A binder for this site on a VapC family toxin, from a type II toxin-antitoxin system of Alphaproteobacteria, faces a mixed chemical problem. Exposed valine and leucine on a helix offer a nonpolar patch, but charged side chains surround it and loops flank it. The binder, here a nanobody, has to cover the patch while accommodating these polar neighbours. All structures and outcomes below come from structure prediction, and real binding may differ.

Target sequence: MILLDTNVISELMRENPDPDVARWFSLNDGDAALPAIAVAELAFGIAKLPEGARRNALGQRLVEWRLRFADRSPGFTSNTAMLYGEIMANARRGGHNMAIPDAQIAAIALEHDCALATRNGRDFATTSVALINPWHAA

Starting nanobody: QVQLQESGGGLVQPGGSLRLSCIASGRTDSIAITGWFRQVPGKERTFVSGIDFLIEKAYYVNSVKGRFTISRDRAKNTVYLQMNSLKPEDTAVYYCAALDKYEPKVYWGQGTQVTVSS

Predicted complex (target, then binder):
Amino acid sequence: MILLDTNVISELMRENPDPDVARWFSLNDGDAALPAIAVAELAFGIAKLPEGARRNALGQRLVEWRLRFADRSPGFTSNTAMLYGEIMANARRGGHNMAIPDAQIAAIALEHDCALATRNGRDFATTSVALINPWHAA
Amino acid sequence: QVQLQESGGGLVQPGGSLRLSCIASGRTDSIAITGWFRQVPGKERTFVSGIDFLIEKAYYVNSVKGRFTISRDRAKNTVYLQMNSLKPEDTAVYYCAALDKYEPKVYWGQGTQVTVSS
């Protein structure tokens, strides 16, 4: 199972996604998973847009993703929360201010032994999460 | 548990209309979203329209926008898809799907055939 970071999902929701990302996803979509934290970030980004065609189109795509991945959405539980605390403390000891959503997604990934697909692998550099960058996948 | 039953499919001429119904039974208060998908043989199911009960918004793919209208009758636990100005390209099996509020689960109906031809 491969967790999708918010930036991967938002790229795939574009009208013309990066062809490397689209190809990577077409080869890996059976193993992809949609974390609820990514849904929250996407929902907030969409809700900030003015009412109009773009907001409606992105909202429709997010509904499609939620329905498609409903059975592949590993949760953030009290067990996940213990891993989150260790990740944040370790990042701070290393001088890295890890964003809360990133640490939550990383904790889910570690709990389930998932790789994390992200554009911004350096944001996770203090973690042991296996990272995939779909923009530079072979 | 939620069960979904579609109805209202059939054969219609181009330019005609059909109204699909998706009747929910069981724990229907646990539904967050109801959507319509369609499938042409040999291809994967594709999203057509959906209604989000939590934020009270309806969504449509561009190819049906202005021609199809999704609506809800809460008292009857039914979601409708009014399909106007039908085209041969709308020919497919139409499925309703419902996302559960509380569990990571989608319920599917059995499908209803819509055929648009002369």

Residues are numbered sequentially along each chain, not by an antibody scheme. Every replacement is in the binder, and each variant is made from and compared with the reference, the best design so far.

## Variant 1: D52N

D52, in CDR2, forms a salt bridge with the target's R66. With D52N, the variant scores below the reference, and the complex is no longer modelled with confidence. Asparagine keeps roughly the shape of aspartate without its charge, so the charge pairing probably matters.

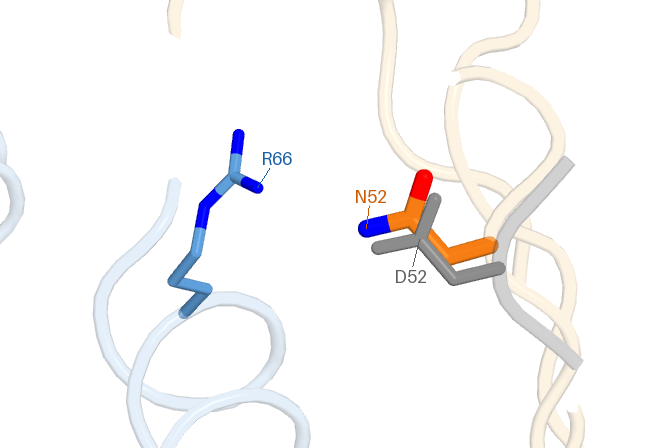
D52N beside the target's R66, with the old side chain gray, the new one orange and target residues blue. Dashes in these pictures mark polar contacts in a single prediction; the text goes by what most predictions agree on, which may be fewer bonds.

## Variant 2: V106F

V106F enlarges a CDR3 valine that rests against the target's L67 and A70. The result is inferior by the score. No reliable arrangement of the chains emerges, perhaps because an aromatic ring needs more room than this spot offers.

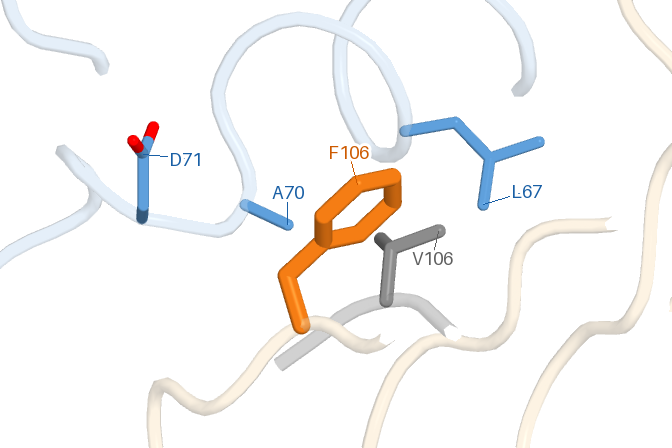
V106F with target residues L67, A70 and D71.

## Variant 3: K105I

K105I removes the charge from a CDR3 residue that only grazes the target's A70. The score is essentially unchanged, and the reference stays. Isoleucine makes no lasting contact with the target, which suggests that this side chain contributes little.

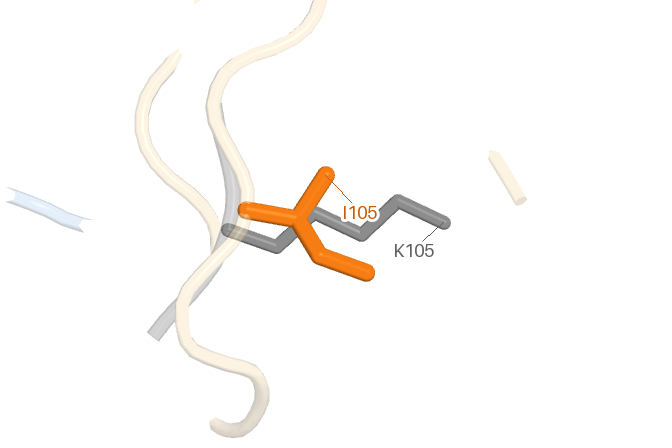
K105I, with no target residue close enough to be drawn.

## Variant 4: P104T

P104, also in CDR3, lightly touches the target's A70 and D71. The replacement P104T is expected to hurt, and it leaves the binder's placement uncertain. Proline restricts backbone rotation, so threonine may loosen the loop.

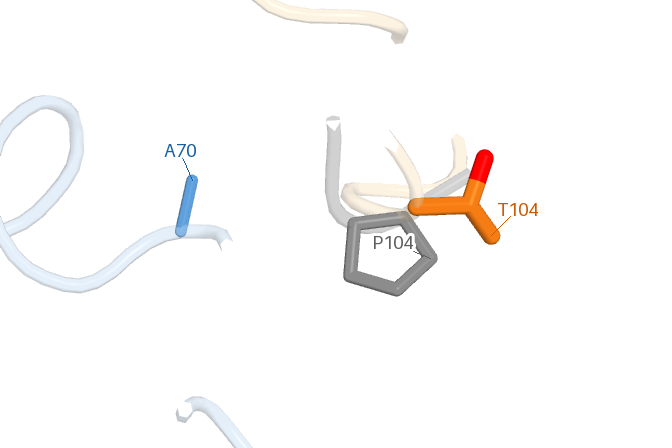
P104T near the target's A70.

## Variant 5: P104F

P104F puts an aromatic ring at the same light contact with target A70 and D71. It scores below the reference and yields no dependable model of the complex. Extra nonpolar surface apparently does not compensate for losing proline.

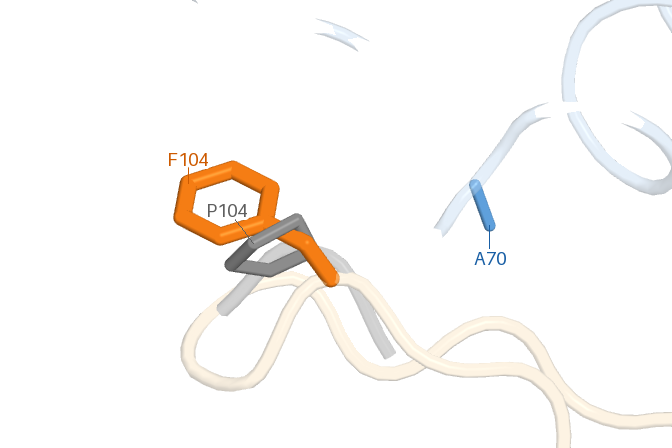
P104F near the target's A70.

## Variant 6: Y59R+L99M+P104S

Y59R+L99M+P104S alters both CDR2 and CDR3. Y59 lies against the target's G59, Q60 and V63, L99 leans on R66, and P104 skims A70 and D71. The combination is inferior by the score. Its contacts cannot be read with confidence, and this variant alone cannot assign the loss to any one replacement.

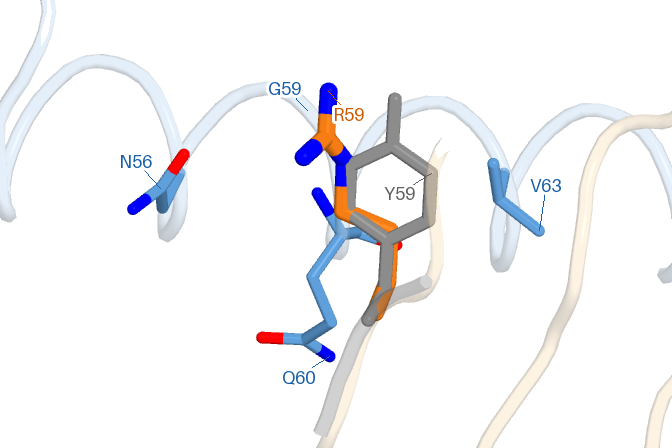
Y59R with target residues N56, G59, Q60 and V63.

## Variant 7: V106H

V106H brings a polar ring to the valine's place against target L67 and A70. This is expected to hurt, and the predicted docking becomes unreliable. Histidine and phenylalanine differ in polarity but are both larger than valine, making size the likelier common cause.

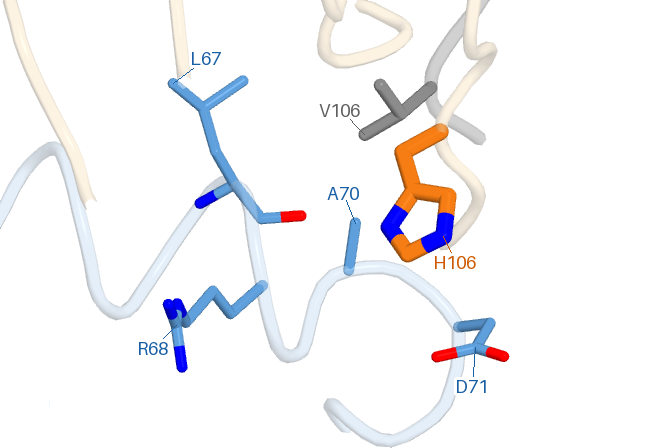
V106H with target residues L67, R68, A70 and D71.

## Variant 8: Y59R

Y59R now appears alone, replacing the tyrosine that covers the target's G59, Q60 and V63. The variant falls below the reference in score, with no convincing bound position. Glycine leaves a flat stretch on a helix, which plausibly suits a ring better than a flexible, charged chain.

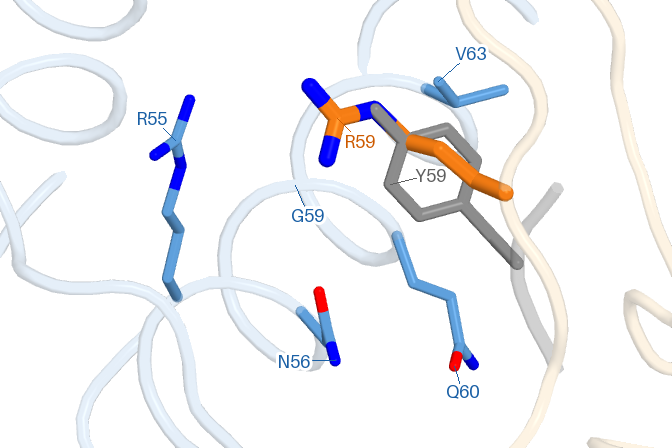
Y59R with target residues R55, N56, G59, Q60 and V63.

## Variant 9: P104L

P104L offers an aliphatic side chain where proline brushes target A70 and D71. By the score, it is inferior. The interface is again poorly defined, consistent with proline serving loop shape more than nonpolar contact.

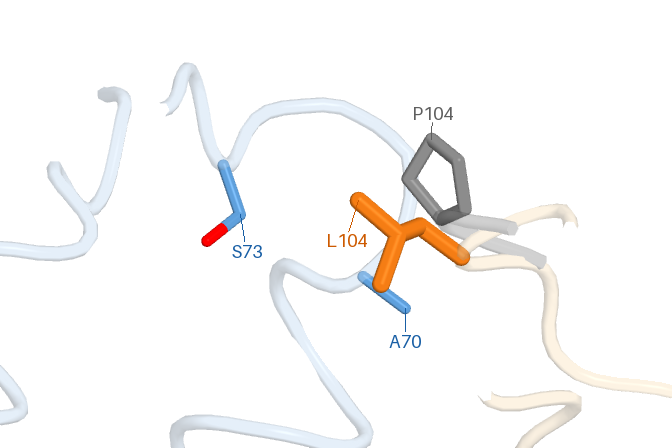
P104L with target residues A70 and S73.

## Variant 10: A58N+P104N+V106A

In A58N+P104N+V106A, the CDR2 residue A58 has no steady target contact to lose, while P104 grazes A70 and D71, and V106 sits against L67 and A70. The variant scores above the reference and takes its place, carrying all three replacements forward.

N58 now brushes the target's N56, N104 hydrogen-bonds to the backbone of S73, and A106 lightly meets L67, A70 and D71. A smaller residue at 106 may let CDR3 settle more comfortably, but the three contributions are not separated here.

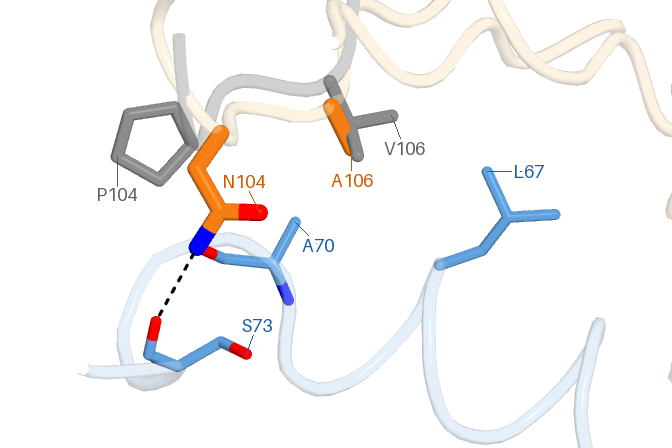
V106A and P104N with target residues L67, A70 and S73.

## Variant 11: A97R+N104I+A106L

A97R+N104I+A106L changes three CDR3 residues. A97 just reaches the target's L67, N104 bonds to the S73 backbone, and A106 lightly touches L67, A70 and D71. Together the replacements are expected to hurt. The complex cannot be placed reliably, and crowding, the added charge or loss of the hydrogen bond could each contribute.

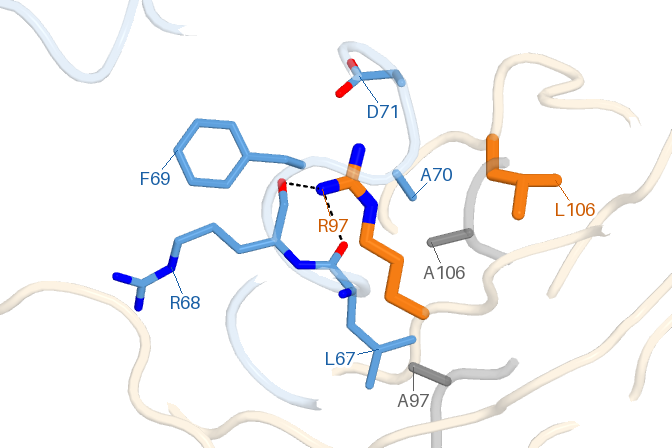
A97R and A106L with target residues L67, R68, F69, A70 and D71.

## Variant 12: I33L

I33L moves the branch point of a CDR1 side chain that contacts the target's V63. The variant scores level with the reference, so I33 is kept. Leucine reaches L67 as well as V63, and either isomer seems adequate for this nonpolar patch.

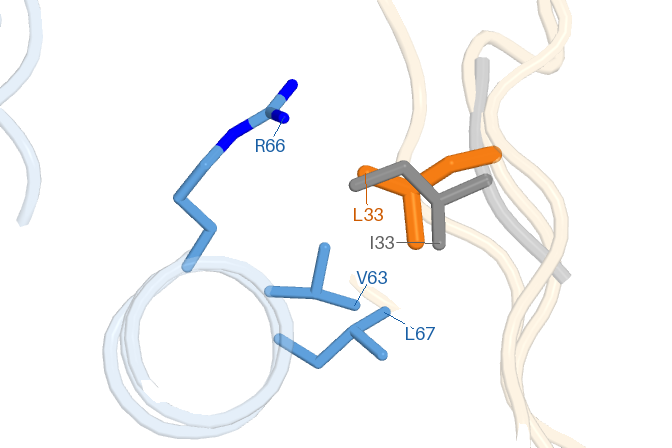
I33L with target residues V63, R66 and L67.

## Variant 13: I33P+Y59E

I33P+Y59E replaces two residues that share the target's V63, with Y59 also covering G59 and Q60. The score drops far below that of the reference, and no trustworthy complex is predicted. Proline may distort CDR1, while glutamate puts a charge where a ring lay against the helix. Their separate effects are unknown.

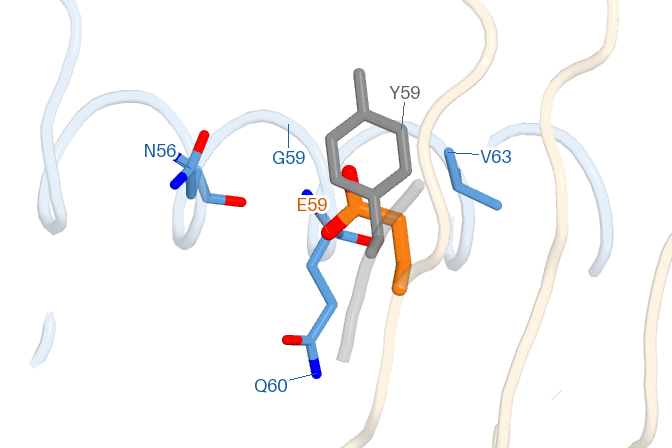
Y59E with target residues N56, G59, Q60 and V63.

## Variant 14: N58P

N58P replaces a residue in marginal contact with the target's N56. It proves inferior by the score, and the binder's position becomes doubtful. So slight a contact hardly explains the loss, but proline lacks a backbone NH and may disturb the strand that carries K57 and Y59.

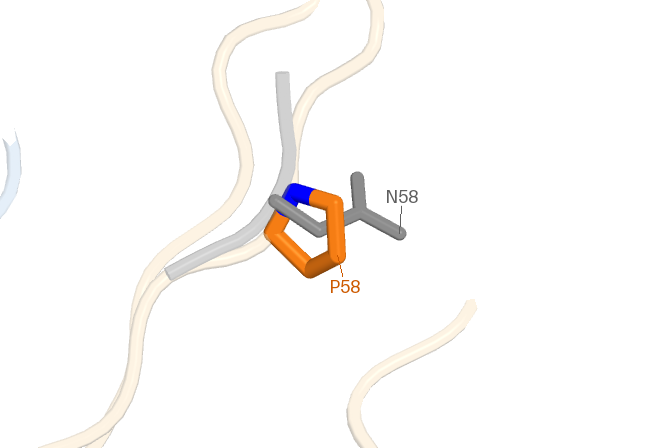
N58P, with no target residue near enough to be shown.

## Variant 15: N104P

N104P restores the original proline in place of the asparagine bonded to the target's S73 backbone. The variant is superior by the score and becomes the reference, retaining N58 and A106.

Proline only skims A70, D71 and S73, so its constraint on the loop seems worth more than the hydrogen bond. The earlier gain therefore appears to come from A58N, V106A or both, despite P104N.

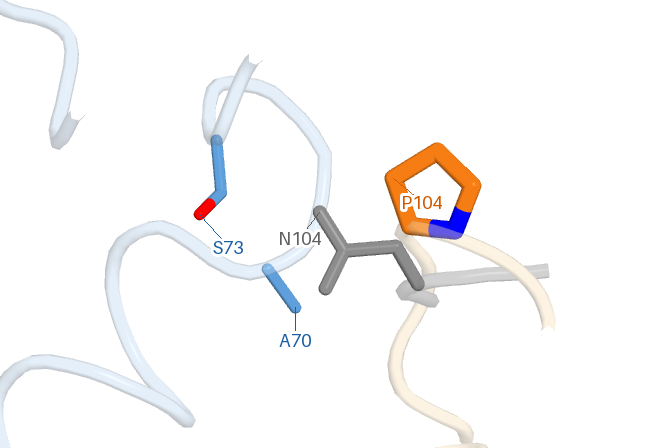
N104P with target residues A70 and S73.

## Variant 16: P104I

P104I exchanges that proline, in light contact with target A70, D71 and S73, for a branched nonpolar residue. This is expected to hurt greatly. The model finds no secure placement, which again points to a need for proline's backbone geometry.

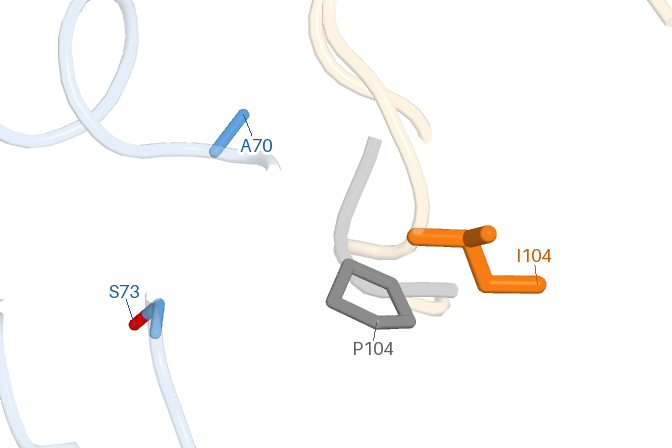
P104I with target residues A70 and S73.

## Variant 17: K57R+L99A

K57R+L99A pairs a CDR2 replacement with one in CDR3. K57 forms a salt bridge with the target's E51 while lying near the like-charged R55, and L99 presses on R66 and A70. The variant scores far above the reference and succeeds it.

R57 keeps the salt bridge, remains near R55 and adds a hydrogen bond to N56, as arginine's broad guanidinium group allows. A99 only lightly touches R66, L67 and A70. Elsewhere, the binder's I33 gains contact with R66, framework F37 meets R68, and the backbone of framework R45 hydrogen-bonds to R68. Trimming the leucine may let the nanobody seat more closely, although neither replacement is tested alone.

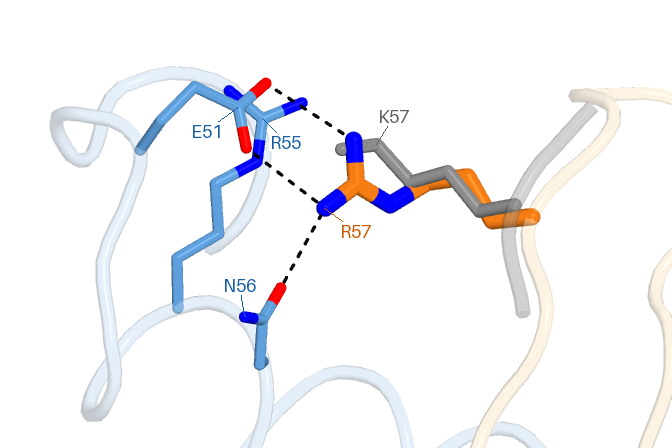
K57R with target residues E51, R55 and N56.

## The resulting design

The best design overall carries K57R+A58N+L99A+V106A. It scores far above the starting nanobody, and its interface is predicted with confidence.

Final nanobody: QVQLQESGGGLVQPGGSLRLSCIASGRTDSIAITGWFRQVPGKERTFVSGIDFLIERNYYVNSVKGRFTISRDRAKNTVYLQMNSLKPEDTAVYYCAAADKYEPKAYWGQGTQVTVSS

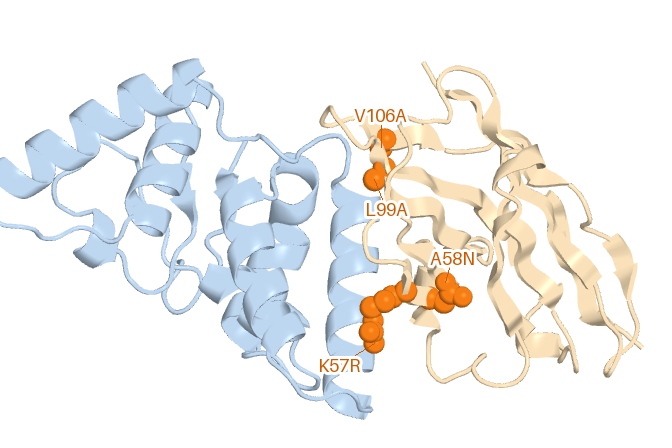
The whole final complex, with the target pale blue, the binder pale orange and side chains that differ from the start as orange spheres.

## What this target asks of a binder

The predictions favor nonpolar and aromatic cover for the target helix. The binder's I33 lies on R66 and L67, with leucine an acceptable alternative, and Y59 covers G59, Q60 and V63. The framework, never varied here, supplies F37 against L67 and R68, and F47 against Q60, V63 and E64.

Around this core, the models favor complementary charges: aspartate at binder position 52 for the target's R66, and a basic residue at 57 for E51, with arginine also reaching N56. In CDR3 they favor proline at 104 and small residues at 99 and 106, although each alanine arrives with other replacements. A106 rests on the target's A70 and D71, while K105 hydrogen-bonds to A70 backbone to backbone and its side chain appears replaceable.

The predictions argue against neutralizing D52, putting a charge in place of Y59, introducing proline at 58, replacing P104 or adding bulk at 106.